The target is a bacterial flavodoxin domain-containing protein.

Target sequence: MTTIHILFGTESGNAEMAADDIAEALQGQGFDTDITELSEADTSSLAEMELAVFVTSTYGEGSLPETAEPFHHTLITELPDLSNLHYAAFGLGDSGYETFNNGIETLRAALDRLGAQQIGETAKHDAASGESVTDVASTWAQTLMSLIPA

Starting minibinder sequence: MSKAERKELYRIRDAATQLFYAYRREGKEEITVDEVLEKLPNYNRRFILEELRKVAPKGDGIYTLEEFREAFQGREQ

Structure prediction before any mutation:
């Protein structure tokens, strides 16, 4: 059984909470998962992954959080071949900003350039919506299960 | 901090963001410590108070909504 690698970037914990919720939903369906903070992730290990879920917030005026920025920088300077990788993406942001969910979109752009293939649509939690992170993440994870190759 | 304590803290931060937007939609510009505790009654009060202490209050237990949001979320969207 392929392990689903959940990788997150956060400053205040919102993306970690979402990553936990996604992991719990996937584990409840019988998938093996692990969770890694992007600041501790190794990009060479990423090239060997088959299936990952990226979860990141948006910081300040639209940047990646500090826990994710170095990972992205390494991707765009070392240019690993990610053609084996399929991934799903869950972003967190605030629609009150013009830069809504730019964090996940910045990461996606680098992943796509390096050959990774997205499954499904990018999920985007909106701080202004009144919806809890847990509700949105858990519901989305259920839709993800039907897209995971057997 | 234990994994369980981190999860509770993150839920508090998410609930605080929802409360921020609820007050903003009502046209309010401020929130008191007593109001925060009243509106988030099912969460650990020590964690709530520790977050609020990160931002200097006006000295009367009143926070602007921006101070309130900053206490729980910093600059994260």
């Amino acid at each position: 059984m392929t392990t689903i690698h959940i990788l997150f970037g956060t400053e205040s914990g919102n993306a970690e909470m979402a990553a936990d919720d996604i992991a719990e939903a996937l584990q409840g369906q019988g998938f093996d998962t692990d969770i890694t903070e992007l600041s501790e992730a190794d990009t060479s290990s990423l090239a060997e992954m088959e299936l990952a879920v990226f979860v990141t917030s948006t910081y300040g005026e639209g940047s990646l959080p500090e826990t994710a920025e170095p990972f992205h920088h390494t991707l765009i300077t070392e240019l690993p071949d990610l053609s084996n990788l399929h991934y799903a993406a869950f972003g967190l942001g605030d629609s009150g900003y013009e830069t809504f969910n730019n964090g996940i979109e910045t990461l996606r752009a680098a992943l796509d350039r390096l050959g990774a293939q997205q499954i499904g649509e990018t999920a985007k939690h909106d701080a202004a919506s009144g919806e809890s992170v847990t509700d949105v993440a858990s519901t989305w994870a259920q839709t993800l299960m039907s897209l995971i190759p057997a | 901090m234990s994994k369980a304590e981190r999860k509770e803290l993150y839920r508090i931060r998410d609930a605080a963001t929802q409360l921020f937007y609820a007050y903003r939609r009502e046209g309010k510009e401020e929130i008191t410590v007593d109001e925060v505790l009243e509106k988030l009654p099912n969460y650990n009060r020590r964690f709530i108070l520790e977050e609020l202490r990160k931002v200097a209050p006006k000295g009367d237990g009143i926070y602007t909504l921006e101070e309130f949001r900053e206490a729980f979320q910093g600059r994260e969207q």

All structures and changes in binding described here are computational predictions, not measurements.

Trial 1 makes the binder substitutions Y10T+Q73L+R75W+Q77L, and predicted binding is much weaker. In the starting design, Y10 hydrogen-bonds to target E16, Q73 to target N14, and Q77 to target T99 and the backbone of G60. Leucine cannot form side-chain hydrogen bonds and threonine lacks tyrosine's reach, which may explain why the variant cannot be placed reliably on the target. The starting design remains the running best.

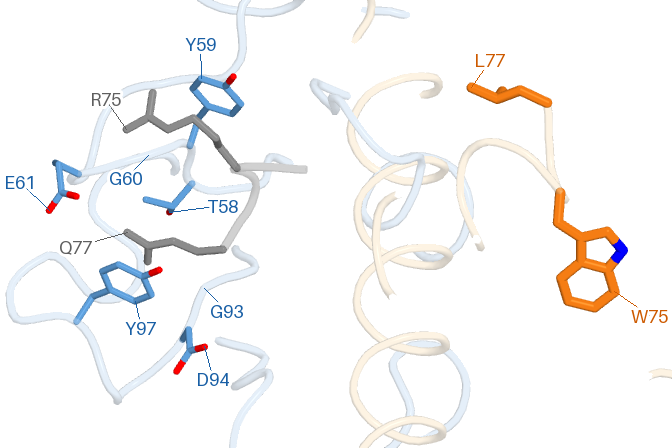
Q77L and R75W overlaid on the earlier pose near target T58, Y59, G60 and Y97, with old side chains in gray, new ones in orange and target residues in blue. The close-ups each come from a single predicted structure, whose polar contacts are dashed; the text follows the consensus of the predictions, so the two can differ.

Trial 2, Y10A+R13K, comes out behind in the prediction. Both positions lie in the binder's first helix. Alanine still touches target G13 and M17 but gives up E16, while lysine rests against target S12 without arginine's hydrogen bond to its backbone. Binder Q73 also loses its hydrogen bonds. New salt bridges from binder K3 and K7 to target D20 and D21 apparently do not compensate.

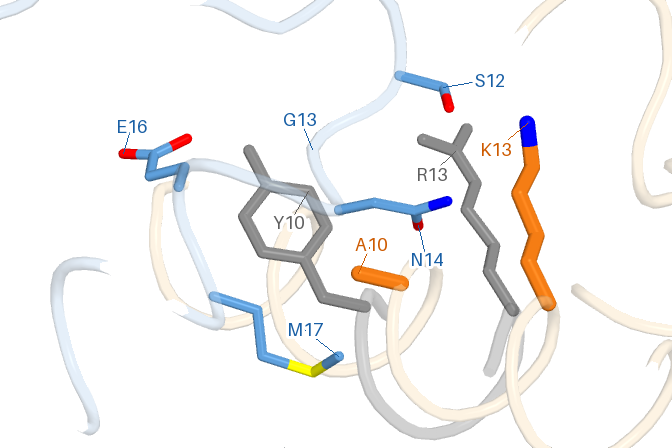
Y10A and R13K beside target S12, G13, E16 and M17.

Trial 3 introduces R11M+R13Q+Q18K+Q77M and underperforms by a wide margin in silico, with no dependable binding geometry. Methionine resembles the terminal Q77 in size but lacks the amide that bonds to target G60 and T99, and glutamine may not reach target S12 as R13 does. Either loss could matter, though the four substitutions cannot be separated.

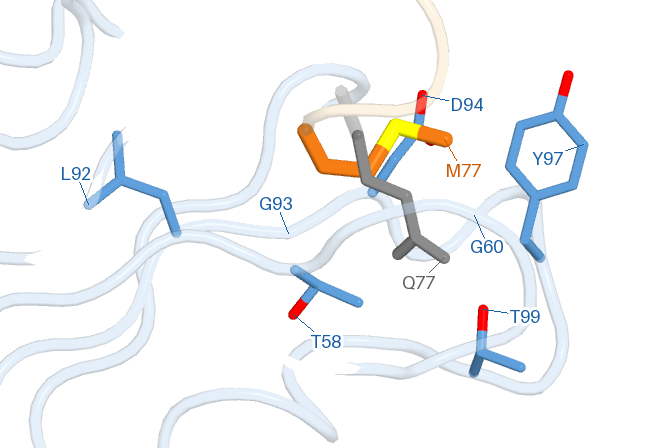
Q77M among target T58, G60, Y97 and T99.

In trial 4, Q18S+R25Q+Q73T+E76Q is computed to be strongly unfavorable. In the running best, E76 of the binder's tail hydrogen-bonds to target N14, S57 and the backbone of E11 and S12. A carboxylate suits such a cluster of donors, and neutral glutamine is plausibly a poor replacement. The variant's placement is uncertain, however, and shortening binder Q73 or the other substitutions may contribute.

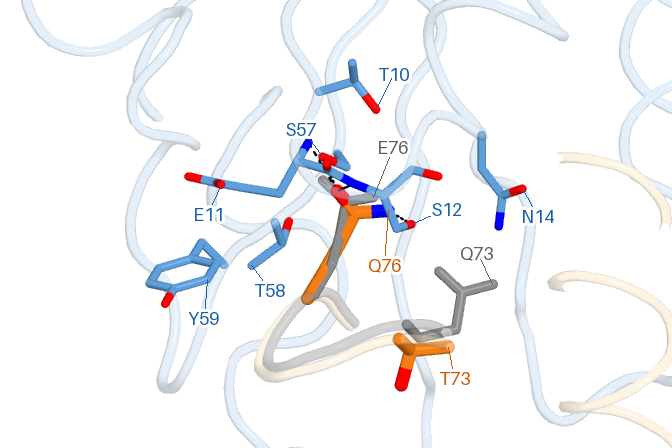
E76Q and Q73T near target E11, S12, N14 and S57.

With Q18R+E51D+A56P+D60K in trial 5, predicted binding is improved. In the first helix, Q18 lies against target G130, and the longer arginine extends that contact to S132. Its charge may also suit nearby target E131, although no salt bridge is seen. Binder Y10 gains a contact with target S12. The other three positions make no lasting contact with the target, but they could influence the fold, so arginine cannot take sole credit. All four substitutions enter the running best.

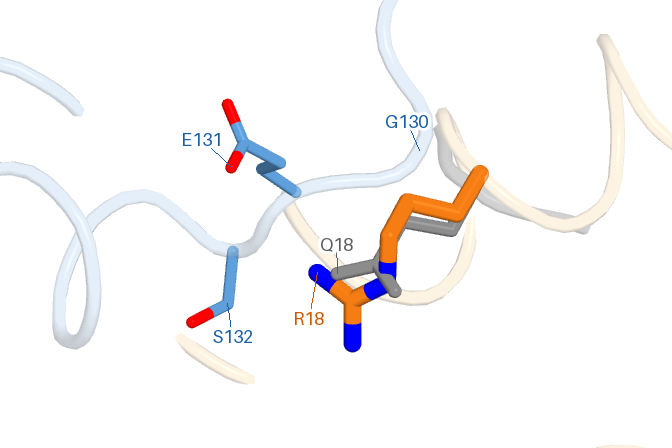
Q18R beside target G130, E131 and S132.

Trial 6 alters the tail with R75S+E76Y, and predicted binding is greatly reduced. Serine gives up the contacts of R75 with target Y59 and G60. Tyrosine leans on target E11 and Y59 but reproduces none of the glutamate's hydrogen bonds. Binder R13 and Q73 lose theirs as well, suggesting that the tail helps position other parts of the interface.

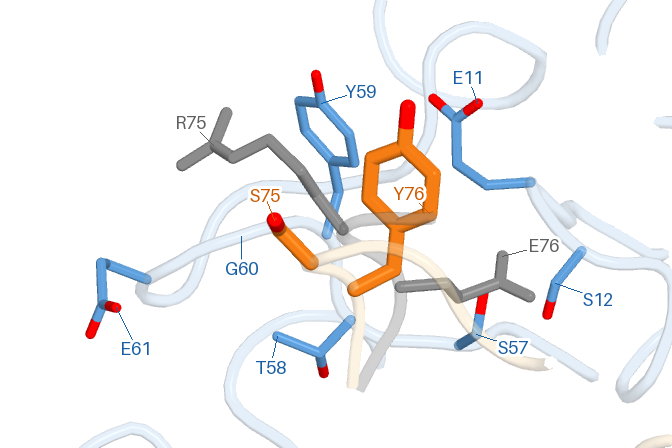
E76Y and R75S near target E11, S12, Y59 and G60.

Trial 7, R11Q+Y21R, comes out far behind in the prediction and yields no trustworthy pose. In the running best, R11 touches target M17, while Y21, farther along the same helix, lies against target A127 and A128 and hydrogen-bonds to D94. Arginine might seem a natural partner for that aspartate, but a flexible charged chain may not replace the fit of a ring against two alanines.

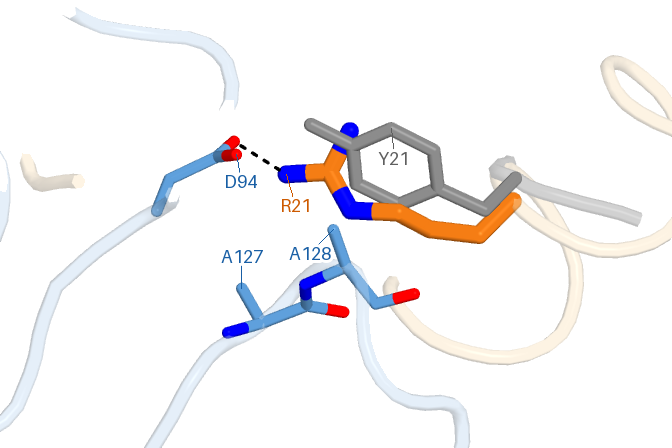
Y21R with target D94, A127 and A128.

For R13F+R18E+D34E+D51E in trial 8, predicted binding is much weaker. Phenylalanine cannot donate the hydrogen bond that R13 gives to the backbone of target S12, and glutamate at binder position 18 would bring negative charge near target E131. Binder positions 34 and 51 have no steady contacts to lose. With the complex poorly defined, these explanations remain inferences.

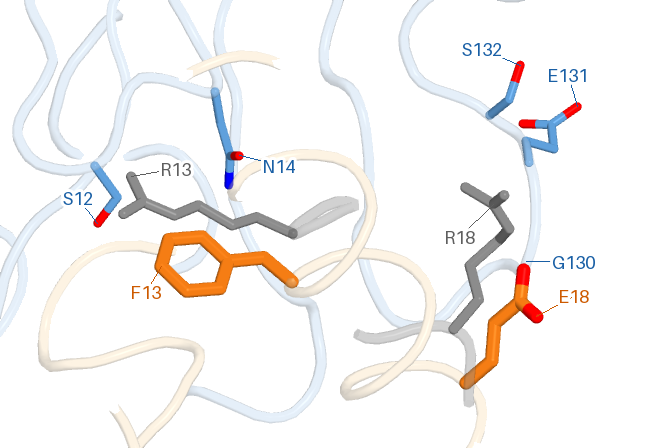
R18E and R13F with target S12, N14, G130, E131 and S132.

Trial 9 tests E76Y+Q77Y, which is computed to be highly unfavorable. Both rings find contacts, Y76 with target G60 and Y77 with target N14, L92, G93 and A127. Yet the hydrogen bonds of both original residues disappear, as does the bond from binder R13 to target S12. Aromatic bulk seems a poor exchange for polar groups matched to these target loops.

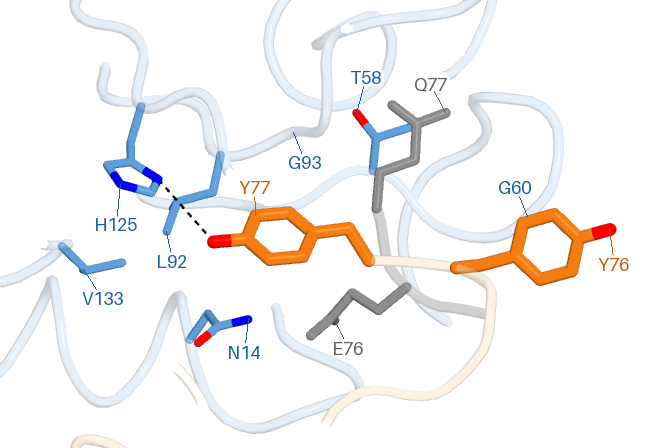
Q77Y and E76Y among target N14, G60, L92 and G93.

In trial 10, Y10V+D14I+Q73Y+R75S underperforms heavily in silico, leaving no reliable arrangement to inspect. In the running best, Y10 and D14 both touch target M17, which might invite hydrophobic replacements. They also form hydrogen bonds, to target E16 and the backbone of V133 respectively, that valine and isoleucine side chains cannot supply. The substitutions at binder positions 73 and 75 may add to the cost.

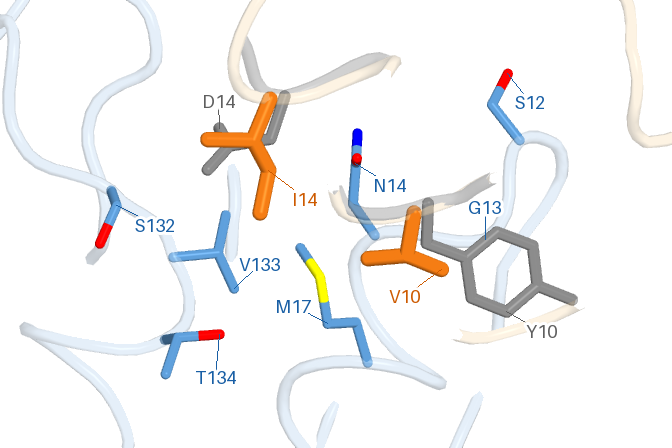
Y10V and D14I superimposed on the earlier pose near target G13, M17 and V133.

Trial 11 makes Y21F+R75L, and predicted binding is reduced. Phenylalanine stays against target A127 and A128 but, lacking the hydroxyl, loses the hydrogen bond to D94. Leucine preserves the contact with target Y59 and the main-chain hydrogen bond to G60, though it packs less against that glycine. The missing hydroxyl is a likely cause, but removing arginine's charge near an acidic target could also count.

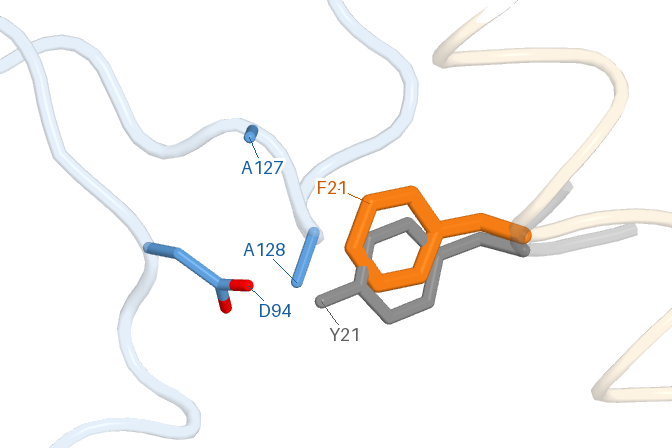
Y21F beside target D94, A127 and A128.

Trial 12 combines Y21L+F72Y+R75E+E76S and falls far behind in the prediction, without a settled pose. Leucine has neither the ring nor the hydroxyl of binder Y21, and serine is probably too short to link target E11, S12 and S57 as E76 does. The charge at binder position 75 is also reversed, whereas F72, which only grazes target S12, has little contact to lose.

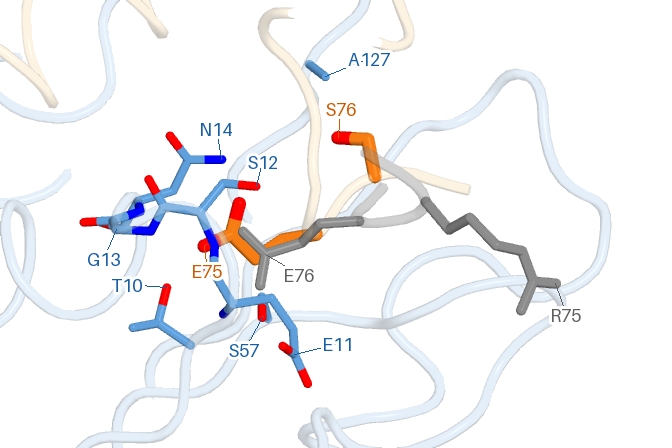
R75E and E76S placed on the earlier pose near target E11, S12, N14 and S57.

In trial 13, R11Q+E29R outperforms the running best in silico. Glutamine only brushes target M17, where arginine sat more closely, and binder position 29 lies in a loop with no sustained target contact, so direct contacts do not explain the gain. Elsewhere, binder K7 forms a salt bridge with target D21, and E76 adds a hydrogen bond to target S12. A more positive net charge may also help. Both substitutions are carried forward, and the tolerance of R11Q here points to Y21R as the likelier liability in trial 7.

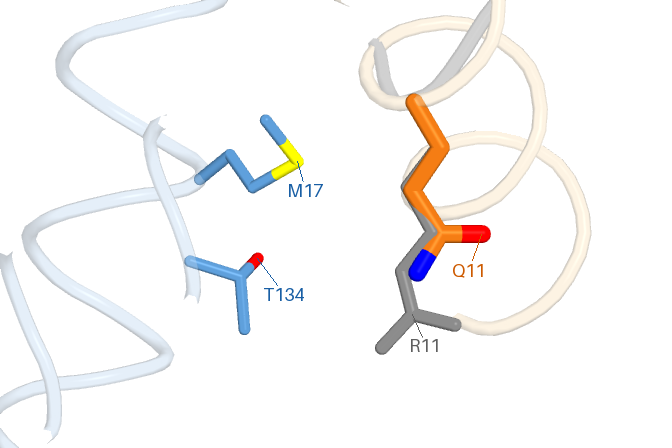
R11Q near target M17 and T134.

Trial 14, Q73L+E76F, leaves predicted binding far weaker. Q73, at the end of the binder's fourth helix, and E76 in the tail both hydrogen-bond to the target segment running from E11 to N14. No convincing complex emerges, plausibly because nonpolar side chains would cover these polar groups without offering them partners.

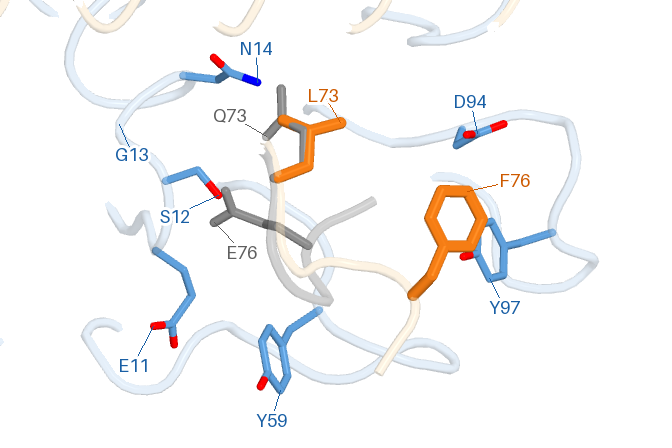
E76F and Q73L overlaid on the earlier pose near target E11, S12, N14 and Y59.

The set in trial 15, D14K+Y21K+G74Y+Q77L, is computed to be very unfavorable, and its position on the target is unresolved. It removes the side chains that bond to target V133, D94 and T99, and replaces a binder glycine that may let the tail turn. Extra positive charge does not appear to make up for losing specific contacts.

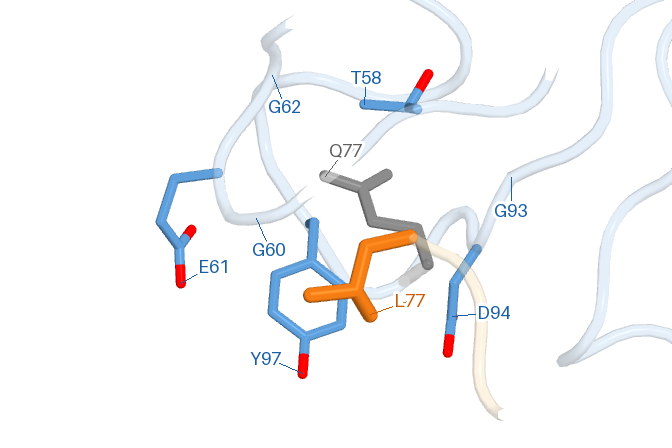
Q77L among target T58, G60, G93 and Y97.

Trial 16 applies R13K+D14Q+R18N+R75A, and predicted binding is sharply reduced. Lysine finds hydrogen bonds to target S12 and N14, and alanine retains the contacts with target Y59 and G60. However, binder Q14 loses the aspartate's hold on target M17 and V133, and N18 merely skims target A127 and G130. Binder Y10, Y21 and Q73 also shed contacts. A loosened first helix seems to outweigh new bonds from binder R69 to target Y97 and from E76 to target T10.

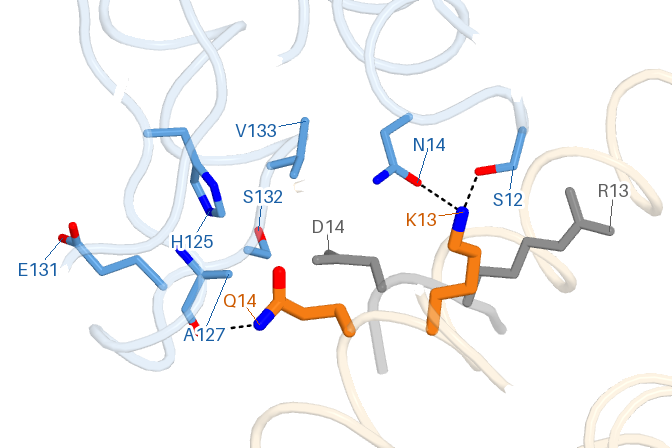
D14Q and R13K with target S12, N14, A127 and V133.

In trial 17, R6F+Q73E comes out far behind in the prediction. Phenylalanine cannot maintain the salt bridge from binder R6 to target E16. Glutamate keeps the shape of Q73 but replaces its hydrogen-bond donor with a negative charge beside target N14. Without a credible pose, the cost cannot be assigned to either substitution.

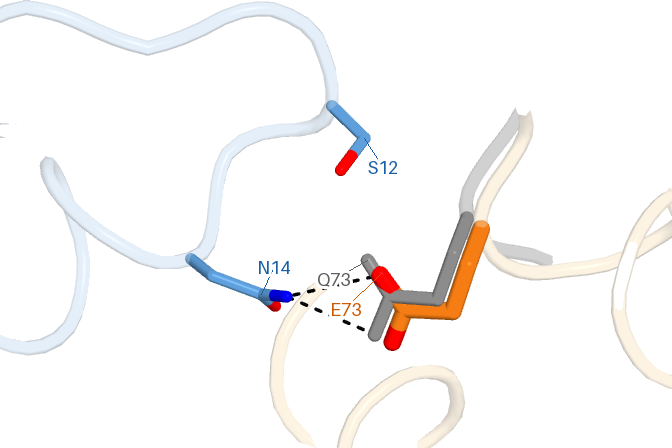
Q73E beside target S12 and N14.

The best design overall is that of trial 13, which carries R11Q+Q18R+E29R+E51D+A56P+D60K. Its predicted binding is much stronger than that of the starting design, and its interface is modelled with confidence.

Final sequence: MSKAERKELYQIRDAATRLFYAYRREGKREITVDEVLEKLPNYNRRFILEDLRKVPPKGKGIYTLEEFREAFQGREQ

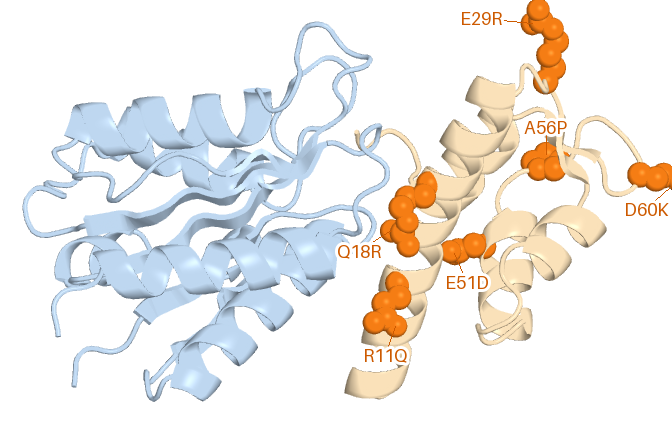
The final complex, with the target in pale blue, the binder in pale orange and the side chains that differ from the start as orange spheres.

Against this target, the predictions favor a binder that pairs a well-seated first helix with a polar tail. In and just before the tail, they favor glutamine at 73 for target S12 and N14, a carboxylate at 76 for target E11, S12 and S57, and an amide at 77 for target G60 and T99. Binder position 75 bonds through its backbone, a contact that leucine and alanine can keep, though no variant replacing its arginine comes out ahead.

Along the helix, the preferred pattern has basic residues at 6 and 7 for target E16 and D21, tyrosines at 10 and 21 that both pack and hydrogen-bond, arginine at 13 for the backbone of target S12, and aspartate at 14 for the backbone of target V133. Arginine at 18 reaches target G130 and S132, while R69 from the binder's fourth helix pairs with target D94.

Because every trial combines substitutions, these individual preferences are inferred. The predicted gains come from changes at the rim or away from the interface that preserve the central hydrogen bonds and make the binder more positive. The predictions disfavor trading those bonds for hydrophobic or aromatic bulk, shortening the side chains that make them, or adding charge at their expense.